User: How does this starting nanobody sit on its target, an Imm1 family immunity protein from Actinokineospora?

Target: MTNPPQSVYSLDSLDGDPAPVLEALRNRAADQARVDSRSGTVWWLDDVSPDHDRCLIVGVRGEVGVLVWDDEDTGSCIPEHGLNTTDVDYFTVTGDHYPQQPGREVPVDQVIEAAREFVATRRRPSNIRWISDTRPRG

Nanobody: EVQLVESGGGLVQAGESLRLSCAASGSISSIPGMGWYRQPPGKQREGVAAITSDDHPSYAESVKGRFAISKANAKNTVYLQMNSLRPEDTAVYYCKVLILPRRYWGQGTQVTVSS

This is the structural model for those sequences.
Amino acid sequence: MTNPPQSVYSLDSLDGDPAPVLEALRNRAADQARVDSRSGTVWWLDDVSPDHDRCLIVGVRGEVGVLVWDDEDTGSCIPEHGLNTTDVDYFTVTGDHYPQQPGREVPVDQVIEAAREFVATRRRPSNIRWISDTRPRG
Amino acid sequence: EVQLVESGGGLVQAGESLRLSCAASGSISSIPGMGWYRQPPGKQREGVAAITSDDHPSYAESVKGRFAISKANAKNTVYLQMNSLRPEDTAVYYCKVLILPRRYWGQGTQVTVSS
């Protein structure tokens, strides 16, 4: 019996080991290069406890991917110089649609490094300059 | 639209138990992380318990051993079993859930513990 694909990884379950997340990201990026896809795949890296509630949203779309930081203390943050100027279609591994607003895409190597850092340290990734996403939430 | 409904609050005597429920309604695909928070009279809201998408619970030190968080994924419901209640547990209790891509708060339910 196989485990279902994961859209959400708990940092508590990963226990500092980023390998399952990095394997998922790298395999999906490689698959997308082969099929010339214009859409990406997105996951949530979730870190919730009584003391904090934060999440790193990561995605891959070939040579780029997404990063979003959500933290109950600081709110939503996005990369300072995100590459996409329009919404881009992203889906979970189970096919649920989560379009990614402008300003969220970065080179895919930065997504992979950010995921590694967050899982290993439980701190907001430092390889990205972050800005607050002050757009109204719908 | 997602709505969260807390229930199970009320007035009890010290040492008694209550079970809070938080049910999510609407069309949702998953509920990764869930938590219970409380706001005592005249104080800031504080975390009480949280449970991860893969059922790892965690607790504030003040409630460890007395409170137990659980969830029923098929019902999109999280529970907080509160045993050995003390007057200092008096607060409005709120659930918070991550229902992708946003976090949602419930409206709150009052728990009052008399001595």

Advisor: With each chain numbered sequentially, CDR1's P32 rests on target V8. In CDR2, A50 meets target V48 and S49, T52 meets target S10, and D54 and H56 hydrogen-bond to target S13. CDR3 covers target W44 and Y98, while its K96 and R103 form salt bridges in an acidic patch around target D53. All structures and outcomes here are computed, so experiments might show something different.

User: What does L to P at position 100 do?

Advisor: Binder L100 lies against target W44 and Y98. The change is predicted to be tolerated, without gain, so the starting design remains the incumbent. Proline keeps target W44 and trades Y98 for I57, perhaps an even exchange.

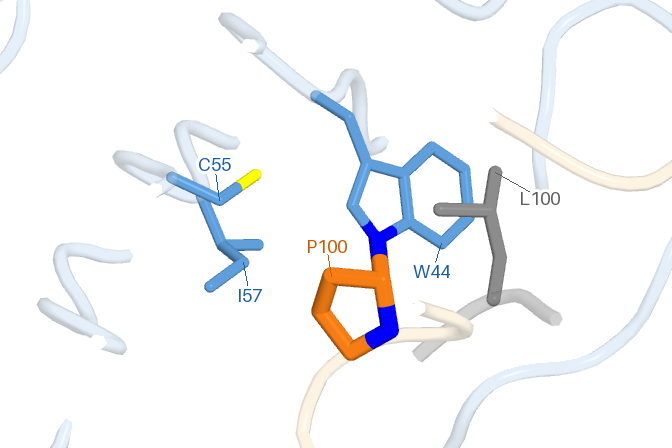
L to P at position 100 near target W44 and I57, overlaid on the new pose, with the old side chain gray, the new orange and target residues blue. Each close-up shows one of several predicted models, with close polar atoms joined by dashes; the text follows the consensus of the predictions, so the two can differ.

User: How about S to R at position 29, P to N at 32 and R to T at 102?

Advisor: Binder S29 grazes target D96 and Y98, P32 touches target V8, and R102 sits near target R137. Predicted binding is stronger, and all three are kept. R29 hydrogen-bonds to target H97's backbone, N32 still meets target V8, and T102 removes a like-charge pairing. The new bond and reduced repulsion may both help.

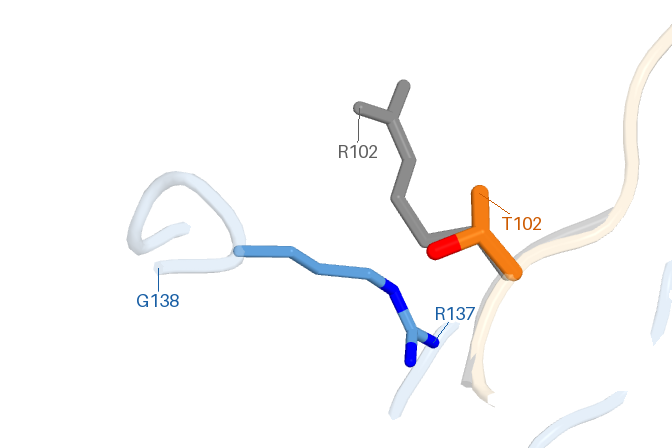
R to T at position 102, beside target R137 and G138.

User: And L to F at position 98 with L to D at 100?

Advisor: In CDR3, L98 brushes target D46, and L100 contacts target V8, W44 and Y98. This variant is expected to be a much weaker binder and is dropped. No reliable pose emerges. Charge on a hydrophobic patch could be costly, as could the bulkier ring.

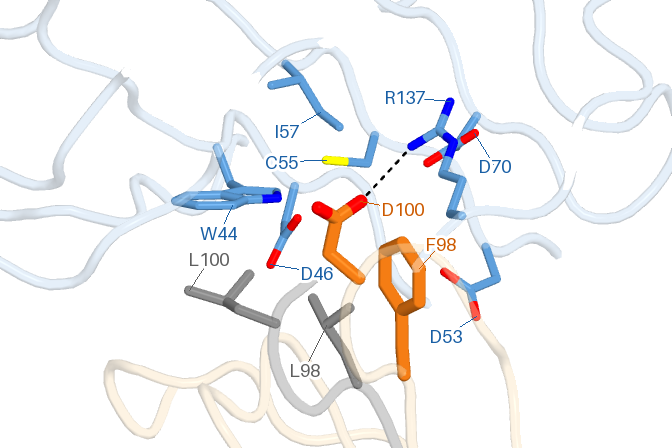
L to F at position 98 and L to D at 100, with target W44, D46 and D53.

User: What about R to I at position 29, S to N at 58 and R to I at 103?

Advisor: Binder R29 bonds to target H97's backbone, S58 skims target V48 to P50, and R103 pairs with target D53 and D70. The modelled interaction gets far weaker, so the incumbent stays. The variant's placement is uncertain; lost salt bridges are one plausible cause.

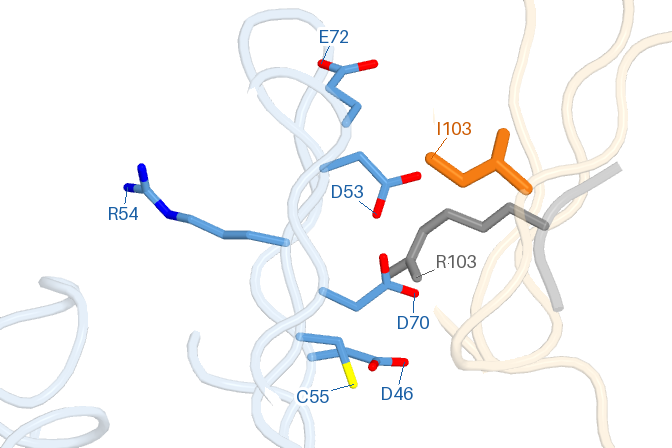
R to I at position 103, overlaid on the earlier pose near target D53, D70 and E72.

User: What does L to P at position 100 do in the current incumbent?

Advisor: Here binder L100 touches target V8, W44 and Y98. The change is predicted to improve binding and is adopted. Proline rests on target W44, which alone doesn't explain the gain. Its rigidity may suit the loop better alongside the changes at 29, 32 and 102.

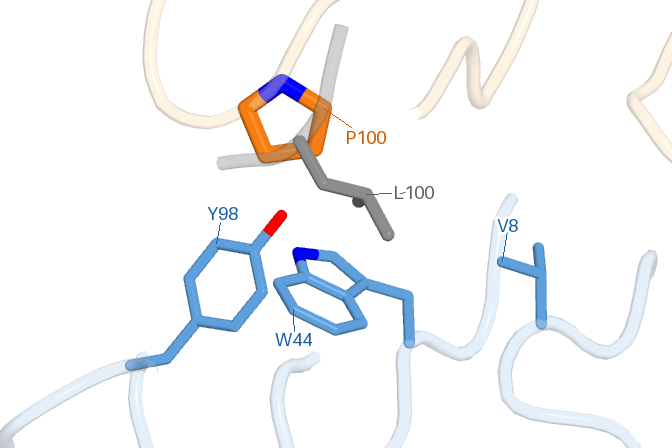
L to P at position 100, with target V8, W44 and Y98.

User: And L to K at position 98?

Advisor: Binder L98 now has no consistent partner. Lysine is predicted to be advantageous and is carried forward. It forms salt bridges with target D46 and D53, suggesting that positive charge suits this patch. Elsewhere, binder S30 gains a hydrogen bond to target D96, while D54 loses one to target S10.

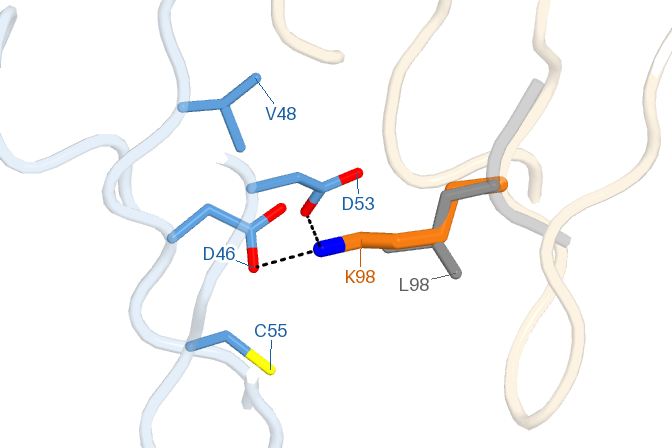
L to K at position 98, near target D46 and D53.

User: What happens with S to R at position 53?

Advisor: Binder S53, in CDR2, only grazes target V8. Predicted binding is about the same, and the incumbent stands. Arginine leans on that valine and binder D54 regains target S10, but S30 loses target D96, possibly cancelling the benefit.

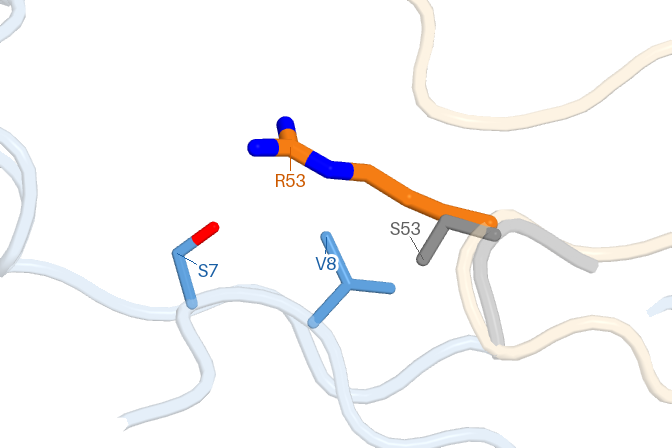
S to R at position 53, beside target S7 and V8.

User: How about D to N at position 54 with K to E at 98?

Advisor: Binder D54 hydrogen-bonds to target S13, and K98 pairs with target D46 and D53. Together the changes are predicted to be severely damaging, and neither is kept. There is no dependable pose, but glutamate facing target acids suggests repulsion.

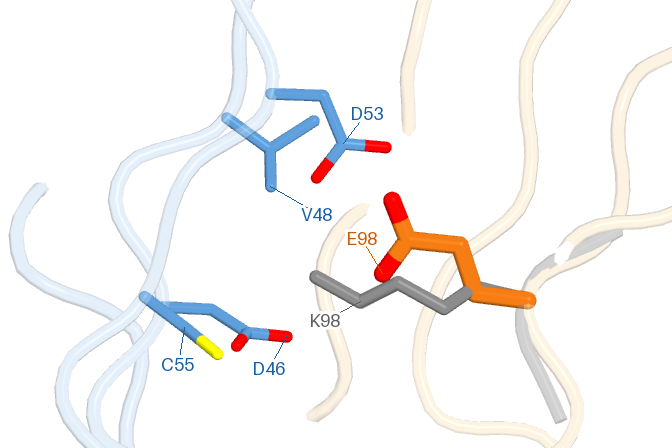
K to E at position 98, overlaid on the earlier pose near target D46 and D53.

User: What of R to S at position 29, H to Y at 56 and K to L at 98?

Advisor: Binder R29 contacts target H97 and Y98, H56 touches target D12, and K98 bridges target D46 and D53. Predicted binding is much weaker, so the incumbent holds. Y56 lies against target D12 and S13, but S29 and L98 make only glancing contact. Losing their predecessors' polar bonds may outweigh any added packing.

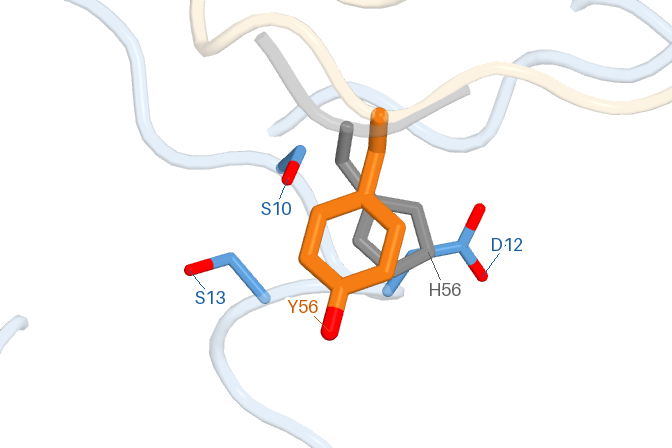
H to Y at position 56, with target S10, D12 and S13.

User: And R to E at position 103 alone?

Advisor: Binder R103 forms salt bridges with target D53 and D70, bonds to the former's backbone and touches target E72. The change is predicted to impair binding greatly and is rejected. No trustworthy pose results, probably because attraction to these acids becomes repulsion.

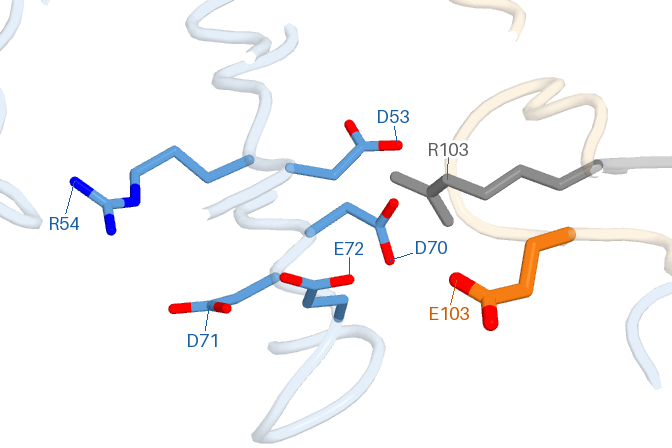
R to E at position 103, among target D53, D70 and E72.

User: What about R to Y at position 29 with S to R at 58?

Advisor: Binder R29 engages target H97 and Y98, while S58 skims target D12 and V48 to P50. The modelled interaction gets weaker, leaving the incumbent in place. Y29 meets target D96 and Y98 without the backbone bond, and S30's bond disappears. R58 pairs with target D12 but approaches target R122. Either change could be responsible.

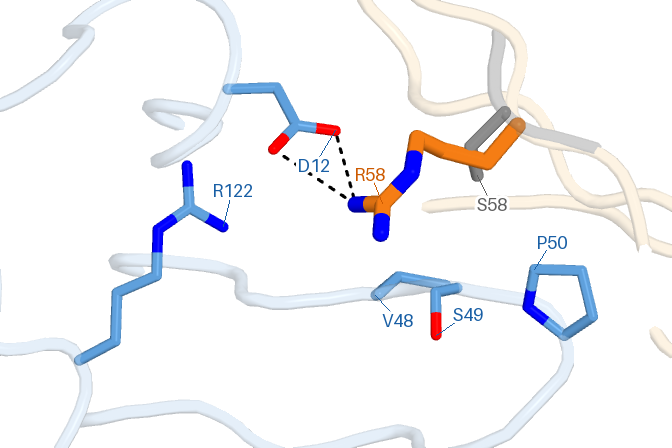
S to R at position 58, near target D12, S49 and R122.

User: And R to Q at position 29 with N to D at 32?

Advisor: Binder R29 holds target H97 and Y98, and N32 rests on target V8 and W44. A far weaker binder is expected, and both changes are discarded. Q29 hardly reaches the target, while D32 sits near target D46, so lost contact and repulsion may combine.

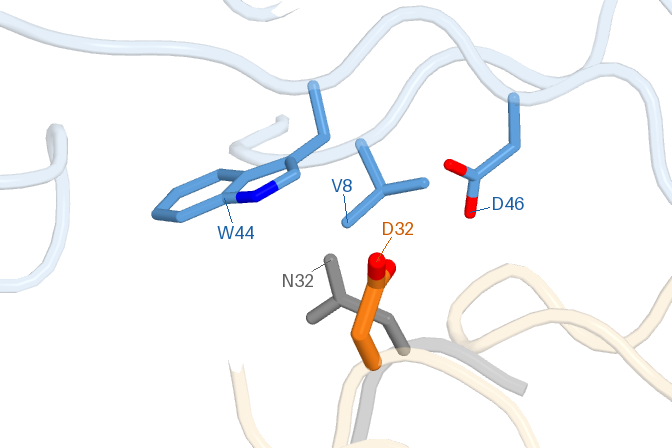
N to D at position 32, with target V8, W44 and D46.

User: How does D to E at position 54 fare?

Advisor: Binder D54 bonds to target S13. Predicted binding is essentially unchanged, so aspartate stays. The longer glutamate adds hydrogen bonds to target Q6 and S10's backbone; the contacts don't explain why these bring no gain.

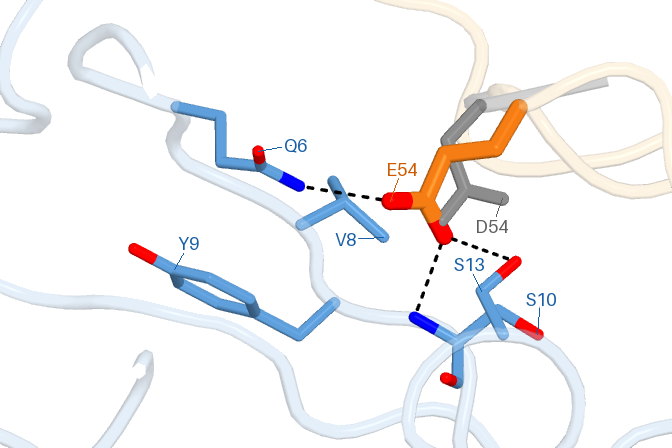
D to E at position 54, near target Q6, S10 and S13.

User: And K to M at position 98?

Advisor: Binder K98 pairs with target D46 and D53. Methionine is predicted to be tolerated, though the incumbent remains. It merely brushes target D70, and binder S30 loses its bond, while R29 and D54 gain bonds to target Y98 and S10. These may compensate, so lysine's salt bridges appear dispensable.

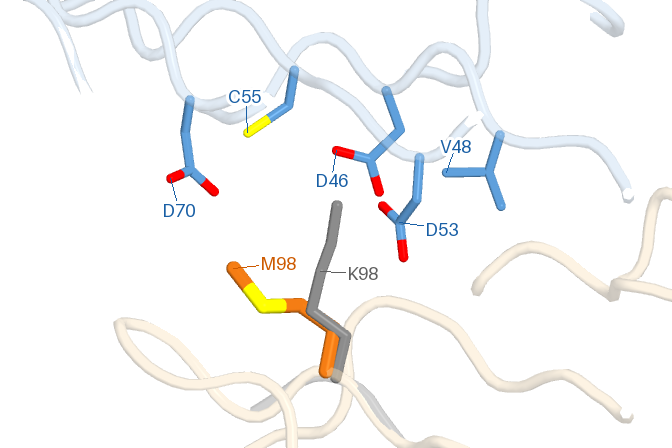
K to M at position 98, with target D46, D53 and D70.

User: What about R to S at position 29, N to I at 32 and H to S at 56?

Advisor: Binder R29 contacts target H97 and Y98, N32 target V8 and W44, and H56 target D12. The modelled interaction gets much weaker, and nothing carries forward. I32 keeps the same partners, and S29 and S56 bond to target Y98 and S13. The missing backbone bond may matter, though it isn't isolated.

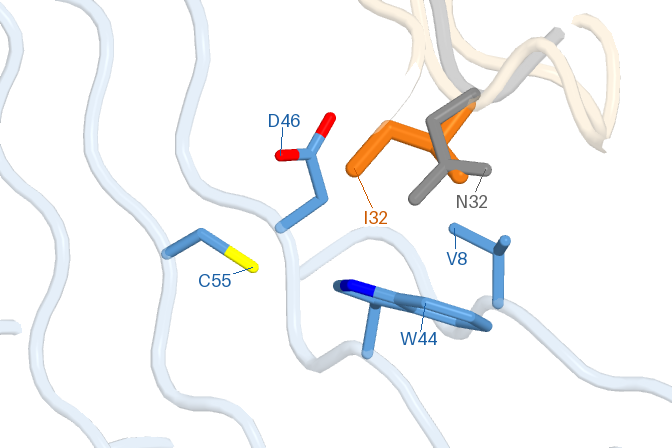
N to I at position 32, beside target V8 and W44.

User: And R to K at position 29 with G to W at 33?

Advisor: Binder R29 contacts target H97 and Y98, while G33 has no stable partner. This variant is expected to be a stronger binder and becomes the incumbent. K29 preserves the backbone bond, W33 settles against target V48 and D53, and binder D54 and H56 gain hydrogen bonds. The added packing and bonding plausibly outweigh the loss of K98's earlier salt bridges and R103's backbone bond, though neither change can be credited alone.

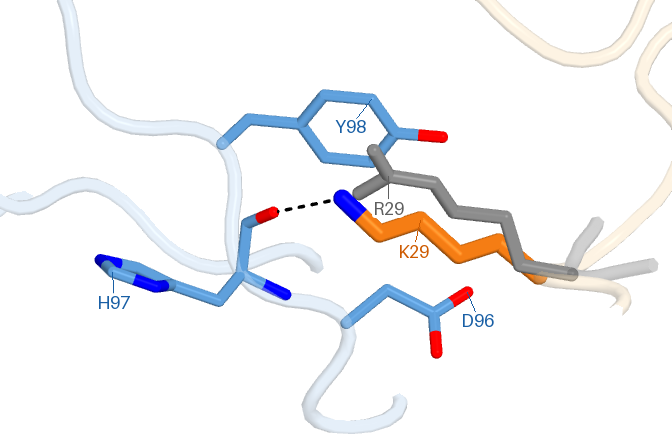
R to K at position 29, with target D96, H97 and Y98.

User: How about S to R at position 58 with R to Y at 103?

Advisor: Binder S58 touches target S49, and R103 pairs with target D53, D70 and E72. Predicted binding is weaker, so the incumbent stays. R58 again pairs with target D12 near target R122. Y103 finds no lasting contact, and binder K96 and K98 also lose salt bridges, which likely loosens the hold on the acidic patch.

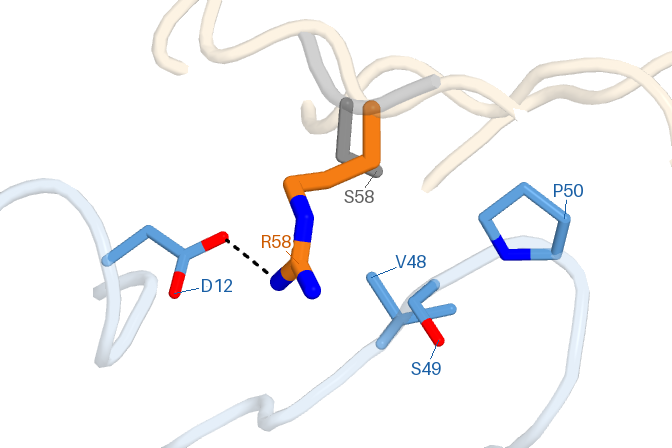
S to R at position 58, near target D12, S49 and P50.

User: Which design is best overall, and what does this target want?

Advisor: The incumbent, carrying K29, N32, W33, K98, P100 and T102, has far stronger predicted binding than the start and a confidently modelled interface.

Final sequence: EVQLVESGGGLVQAGESLRLSCAASGSIKSINWMGWYRQPPGKQREGVAAITSDDHPSYAESVKGRFAISKANAKNTVYLQMNSLRPEDTAVYYCKVKIPPTRYWGQGTQVTVSS

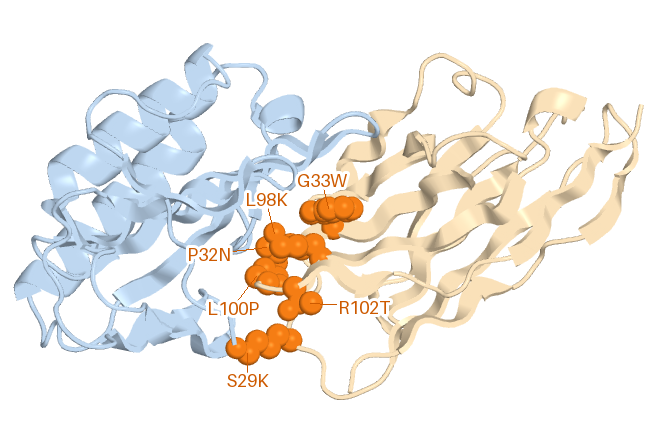
The final complex, with the target pale blue, the binder pale orange and side chains differing from the start as orange spheres.

The predictions favor a positive CDR3 facing target D53, D70 and E72, supplied by R103, K96 and K98, although methionine also serves at 98. They favor P100 against target W44 and Y98, depending on the surrounding sequence, and possibly a neutral residue at 102 beside target R137.

In CDR1, they favor a long, basic side chain at 29 reaching target H97's backbone, with N32 on target V8 and W44 and bulky W33 on target V48. CDR2 contributes hydrogen bonds to target S10 and S13 through an acid at 54 and histidine at 56.

They argue against an acid at binder position 103 and, less certainly because those changes come in combinations, against acids at 32, 98 or 100, arginine at 58, and uncharged residues at 29 or 103.